Engineer: The target is a hydrogenase maturation protease from an unclassified Candidatus Omnitrophota bacterium, possibly just one domain of it.

Target sequence: MSEKKILFVGIGNRFKGDDGFGVVLTQRLNNYKKENLFFIQCEEVPENYLIKIVELQPDVIVFVDTIYEKDLSPGKILLLEEVNSFLSISTHAGSLKTIIEFLKLQGLNFKSYVLGVVPENVDLGEGVSPGVERAINEITHNFHHYLEKFLSDD

Starting minibinder, 67 residues: MRRLSEEEKAERRARLLASEKFVERRLRESERKAEENPDDPENSEEFRDFLLEMLAALRVMLKRLDQ

In silico complex, binder last:
């Protein structure tokens, strides 16, 4: 059975409240070890990981980040597929767009997603809000459903 | 560690050079547009710093390929 490589990229600052969501979630998911799953906590410097990503040759890249959307409640979980069309609502939109275009120019062939949460509090301080903590727990408990979506028919 | 053929090195070099030109173009656009559209995140000094770090990483990759 050929298995797609899935790379999770945790983005954000763990010392700015809910902005740490991407790093915290990807750290917890690292305990879900499978040979085709890869995790990078890039924090605020995803450009430092470009060589590793190119060498890995992932089939799927999931950017894990906060999403600012004023019509949605804090703690709401979003899974966005067409990353370029939704980058205006990502907290790191310009950098993600540029990284994706760079990877495509290197000849990588991958599908990308943003797995996001609407933050409640991004004030200075370590730790996520109760709403974002519940979102992290929901994602980890249902992680097999996310994997099925990433691995199916794409 | 596997050694790349000269043809493989040439192809990787071409892709890295194309990416370098791409990032340099984005940097110049950000500098040019900073006064007209300063509120666009891609026209910020922070975004230009990110692009400069990407250029540094690309140049390291190019240097290693030429060894």
């Amino acid at each position: 059975m050929s298995e797609k490589k899935i790379l999770f990229v945790g983005i954000g600052n763990r010392f700015k409240g809910d902005d740490g969501f991407g790093v915290v979630l990807t750290q917890r998911l690292n305990n879900y070890k499978k040979e085709n799953l890869f995790f990078i906590q890039c924090e605020e410097v995803p450009e430092n990981y470009l060589i590793k990503i190119v060498e890995l040759q992932p089939d799927v890249i999931v950017f894990v980040d906060t999403i600012y959307e004023k019509d949605l409640s804090p703690g709401k979980i979003l899974l966005l597929e067409e990353v370029n069309s939704f980058l205006s609502i990502s907290t790191h939109a310009g950098s993600l767009k540029t990284i994706i275009e760079f990877l495509k120019l290197q000849g990588l062939n991958f599908k990308s997603y943003v797995l996001g949460v609407v933050p409640e509090n991004v004030d200075l301080g370590e730790g996520v809000s109760p709403g974002v903590e519940r979102a992290i727990n929901e994602i980890t408990h249902n992680f097999h459903h996310y994997l099925e979506k990433f691995l199916s028919d794409d | 560690m596997r050694r790349l053929s000269e043809e493989e090195k040439a192809e990787r070099r071409a892709r890295l050079l194309a990416s370098e030109k791409f990032v340099e173009r984005r940097l110049r656009e950000s500098e040019r547009k900073a006064e007209e559209n300063p509120d666009d995140p891609e026209n910020s000094e922070e975004f230009r710093d990110f692009l400069l770090e990407m250029l540094a990483a690309l140049r390291v990759m190019l240097k290693r390929l030429d060894q």

What is the site like?

Analyst: It is mostly helical. The target's L50, I51, I99, F102 and L105 offer hydrophobic surface, with polar E47, T98, E101 and Q106 around them. The binder meets it with two helices and a loop. All structures and binding effects here are computed predictions, not measurements.

Engineer: The first trial makes E20→K and M54→F. Binder E20 has no steady contact, while M54 rests on the target's L50, T98 and F102. Is this predicted to be a worse binder than the start?

Analyst: No, it is predicted to bind about the same, so the start stays. F54 meets the same residues, K20 finds no partner, and binder M61 loses target F102. There seems to be room for a ring, but no evident benefit.

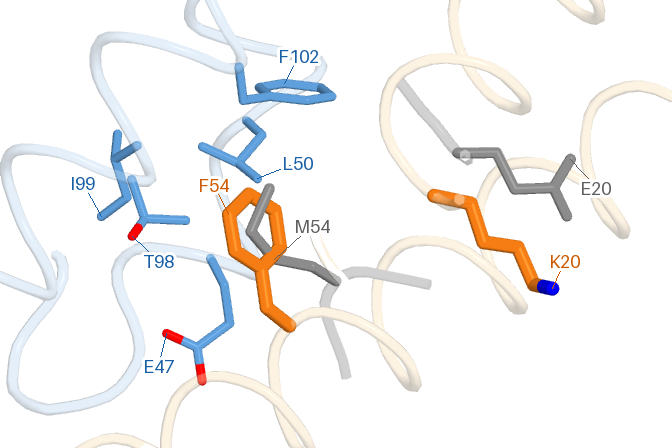
M54→F, made with E20→K, near target L50, T98 and F102, with the old side chain gray, the new one orange and the target's residues blue. Here and below, any dashes link polar atoms that lie close in one sampled model; the text goes by what most predictions agree on, which may be fewer bonds.

Engineer: Next is E53→N, in the second helix. Binder E53 lies against target E47, acid beside acid. Does that cost us any predicted binding?

Analyst: No, it gains in the model and becomes the best design so far. N53 still lies against E47 and now hydrogen-bonds to it. A neutral amide probably replaces repulsion with attraction.

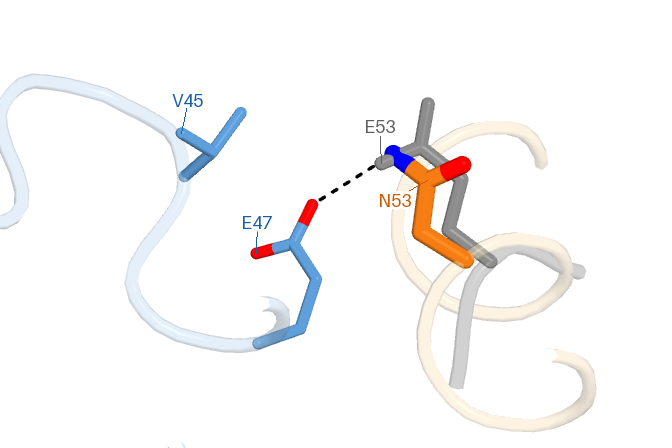
E53→N beside target V45 and E47.

Engineer: Now F47→W and F50→V. Binder F47 covers target G94, and F50 sits among the target's E47, S95, T98 and I99. Where does this land relative to the best design so far?

Analyst: Far below it in the prediction, with no reliable bound arrangement. One side chain grows and the other shrinks, and either could spoil the fit.

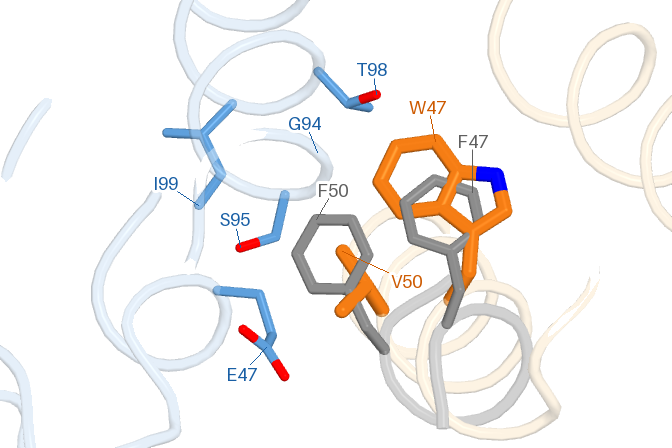
F50→V and F47→W with target E47, G94, S95, T98 and I99.

Engineer: Does F50→Y alone, in that same niche, bring stronger predicted binding?

Analyst: No, it weakens sharply, and again the binder cannot be placed with confidence. Tyrosine adds only a hydroxyl, which suggests the niche lacks room or a partner for it.

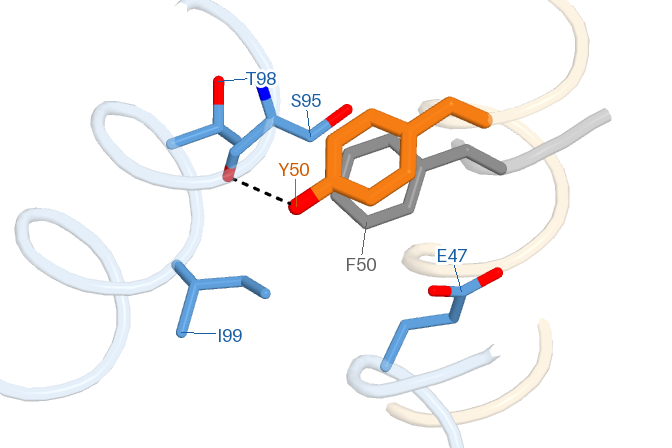
F50→Y with target E47, S95, T98 and I99.

Engineer: Judge F22→L with F50→S. Binder F22, in the first helix, leans on the target's T98, E101 and L105, and F50 fills its niche. Does predicted binding drop?

Analyst: Yes, it drops. L22 only grazes target E101, and S50 only brushes E47 and S95. Lost packing is the likely cause, though this trial cannot divide it between the edits.

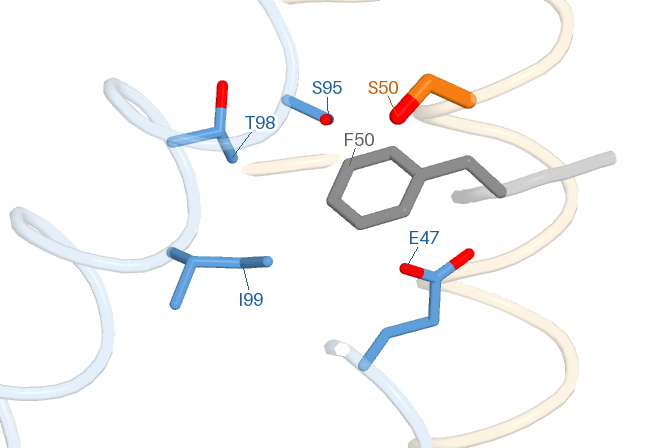
F50→S with target E47, S95, T98 and I99.

Engineer: Take R15→S and A57→V. Binder R15 lies along target Q106 and hydrogen-bonds with it, while A57 skims the target's E47, L50 and I51. Is the modelled binder worse?

Analyst: Yes, it is predicted to bind worse. S15 keeps its own backbone bond but loses arginine's bond to the Q106 backbone, and V57 hardly reaches target E47 and N48. Binder V60 also leaves target I51, and binder R64 loses a salt bridge with target E55. Any of these could contribute.

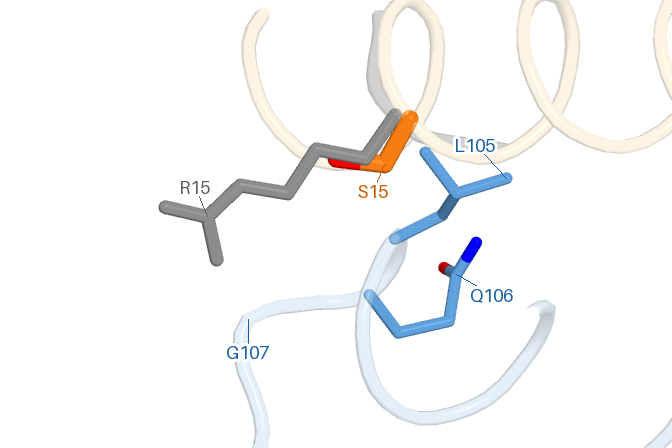
R15→S near target L105, Q106 and G107.

Engineer: What about F22→H and L51→F? Binder F22 has its contacts with target T98, E101 and L105, and L51 just brushes T98. Is there a predicted cost?

Analyst: Yes, a large one, and no dependable complex emerges. Histidine is more polar, and a ring at 51 might crowd its neighbours, but there are no contacts to settle it.

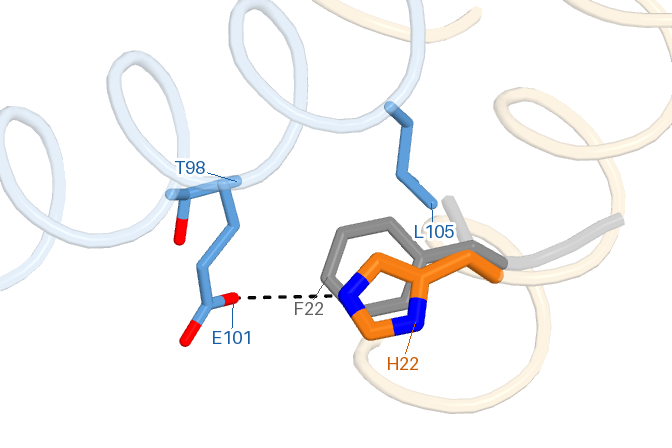
F22→H with target T98, E101 and L105.

Engineer: Then R26→Q and F47→I. Binder R26 forms a salt bridge with target E101, and F47 covers target G94. Where does the model put this one?

Analyst: Far below the best design so far. Q26 holds no contact and I47 only grazes target S95, although binder R15 picks up target G107. Glycine leaves backbone exposed, which a flat ring may cover better than a branched chain, but the lost bridge could matter too.

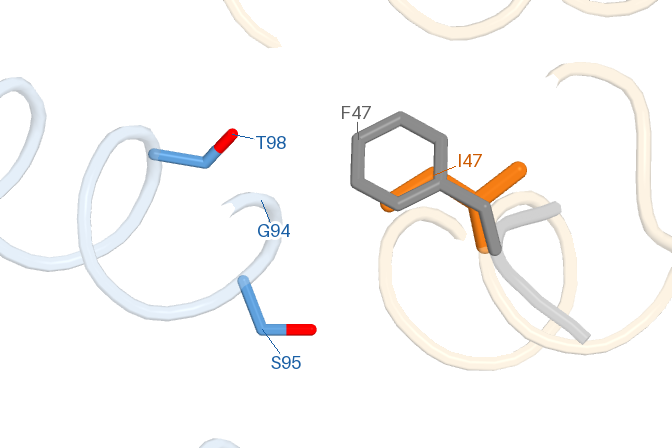
F47→I near target G94, S95 and T98.

Engineer: Next, S19→G and A57→Q. Binder S19 touches target F102 and hydrogen-bonds to Q106, while A57 skims the target's E47, L50 and I51. Is stronger binding predicted?

Analyst: Yes, much stronger, making this the best design so far. G19 makes only glancing contacts, and Q57 settles against target N48. Binder L16 gains a backbone bond to target Q106, and binder M54 reaches target I99. Glycine may let the helix sit closer while glutamine spans a gap, but neither is tested alone.

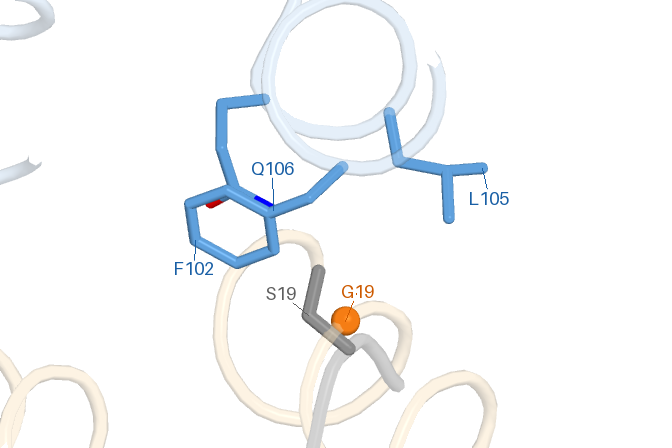
S19→G near target F102, L105 and Q106.

Engineer: Judge Q57→L with M61→Y. Binder Q57 touches target N48, and M61 touches target L50 and I51. Does modelled binding drop?

Analyst: No, it holds steady, and the edits are not kept. L57 meets target E47 and N48, Y61 keeps only I51, and binder M54 loses target I99. Reach may matter more than an amide at 57.

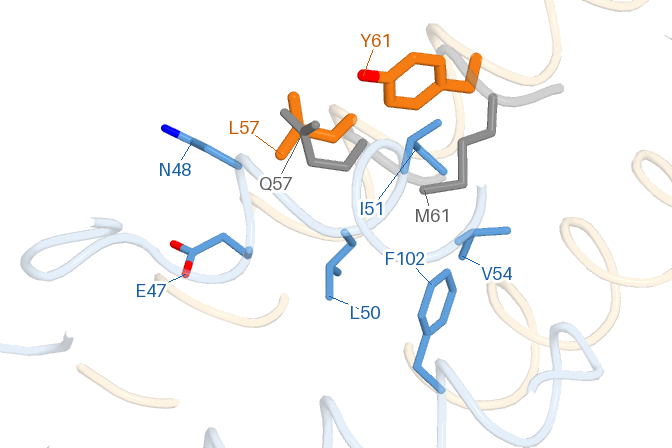
Q57→L and M61→Y with target E47, N48, L50 and I51.

Engineer: Now F22→L by itself, replacing the ring that lies on target T98, E101 and L105. Is it a worse binder in the prediction?

Analyst: No, about the same, so F22 stays. L22 meets target E101, F102 and L105, and binder R26 moves against target K97, a like charge, and T98. The L16 bond and M54's contact with I99 disappear. This points to F50→S in the earlier paired loss, though the background has changed.

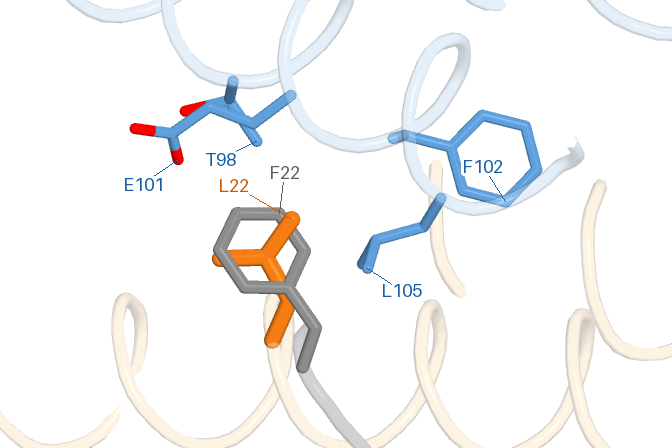
F22→L with target T98, E101, F102 and L105.

Engineer: Consider R26→K and L58→I. Binder R26 hydrogen-bonds to target T98 and pairs with E101, while L58 rests on target F102. Do we lose predicted binding?

Analyst: No, it gains, and both edits enter the best design so far. K26 lies against T98 without either polar link, and I58 stays on F102. The contacts don't explain the gain, but the salt bridge looks dispensable.

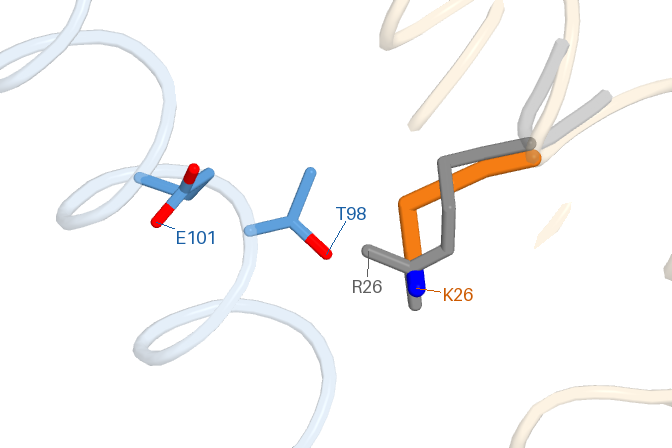
R26→K near target T98 and E101.

Engineer: Where do E42→Q and R64→Y together land in the model? Binder E42, in the loop, touches target G94, and R64 pairs with target E55.

Analyst: On par, so neither is kept. Both new residues lack steady contacts, binder K26 leaves target T98, and binder M61 leaves target F102. These outlying charges appear to add little.

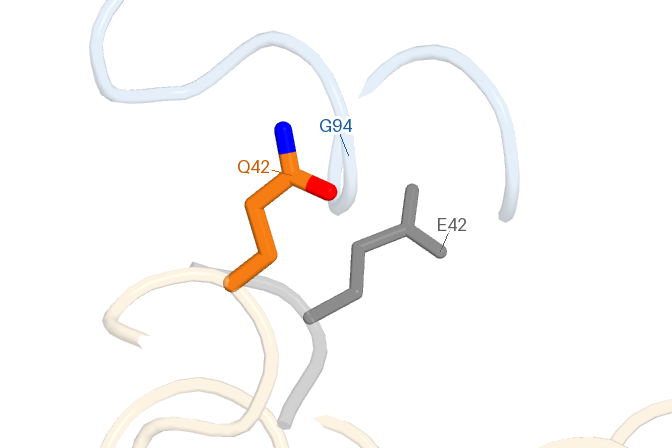
E42→Q near target G94.

Engineer: Take L16→R with M54→F. Binder L16 bonds to target Q106 through its backbone, and M54 touches the target's L50, T98, I99 and F102. Does predicted binding strengthen?

Analyst: No, it matches the best design so far, which stands. R16 adds a hydrogen bond to Q106, F54 adds target E47, and binder R64 reaches target I51. Extra contacts need not help, perhaps because these spots are already well served.

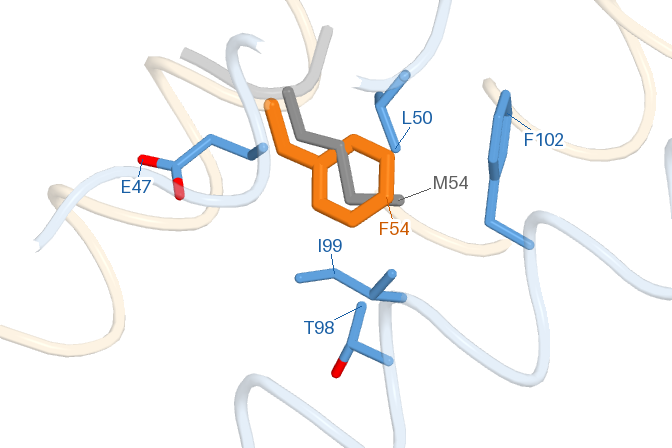
M54→F with target E47, L50, T98, I99 and F102.

Engineer: Judge A18→M with M61→I. Binder A18 grazes target L105, and M61 spans the target's L50, I51 and F102. Is a drop predicted?

Analyst: No, it holds steady, and neither edit carries forward. M18 still only grazes L105, and I61 keeps just I51. Position 61 seems to tolerate a smaller footprint.

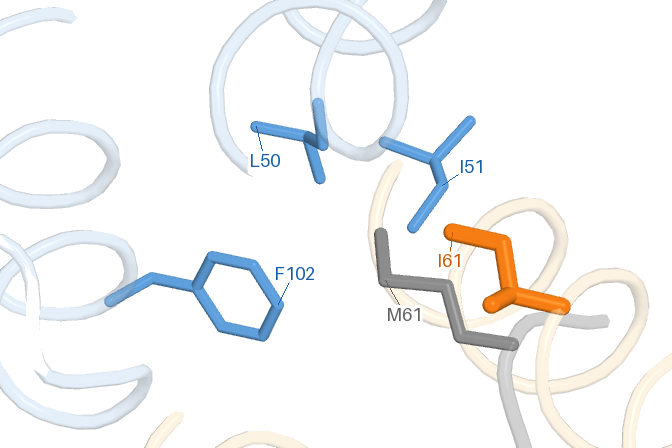
M61→I with target L50, I51 and F102.

Engineer: And F22→Q, replacing the ring on target T98, E101 and L105 with an amide: is that predicted to bind worse?

Analyst: No, about the same, so F22 remains. Q22 only brushes target E101, F102 and L105, but binder K26 gains a salt bridge with E101 and binder V60 meets target I51, which may compensate.

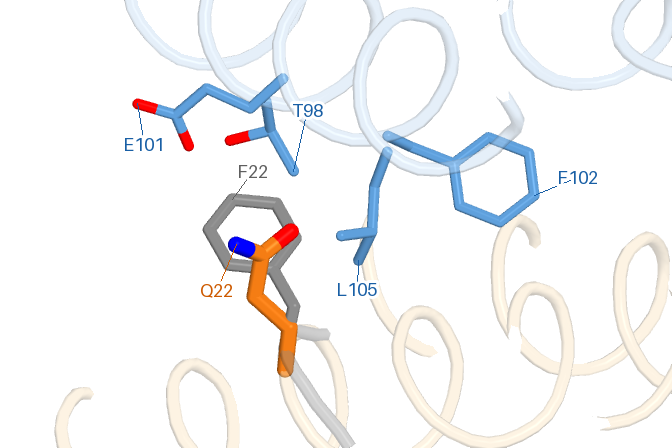
F22→Q with target T98, E101, F102 and L105.

Engineer: Which design is best overall?

Analyst: The one carrying S19→G, R26→K, E53→N, A57→Q and L58→I. It is predicted to bind far better than the start, with a confidently modelled interface.

Final sequence: MRRLSEEEKAERRARLLAGEKFVERKLRESERKAEENPDDPENSEEFRDFLLNMLAQIRVMLKRLDQ

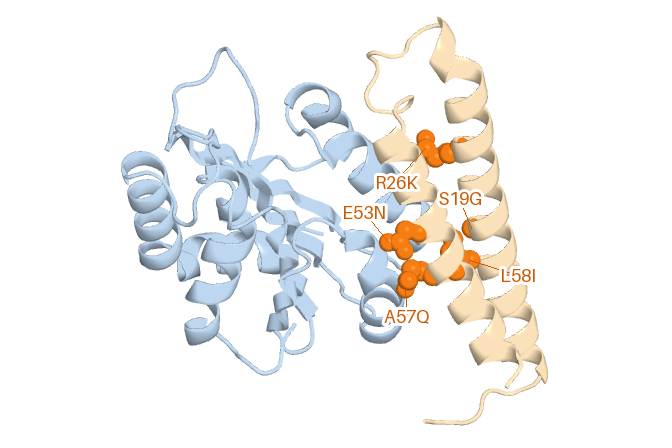
The whole final complex, with the target pale blue, the binder pale orange and side chains that differ from the start as orange spheres.

Engineer: So what does this target want from a binder?

Analyst: The predictions favor phenylalanine at binder position 50, among the target's E47, S95, T98 and I99, and probably at 47, over target G94. They favor hydrophobic side chains at binder 54, 58 and 61 around target L50, I51 and F102, and a neutral hydrogen-bond donor at 53 facing target E47. Glycine at 19 with a longer side chain at 57 does well as a pair, as does lysine at 26 with isoleucine at 58. Arginine at 15, bonded to target Q106, seems worth keeping, while 22 accepts leucine or glutamine and the outer salt bridges look optional. Avoid an acid beside target E47, a hydroxyl on the ring at 50 and, less certainly, shrinking 50 or replacing the ring at 47.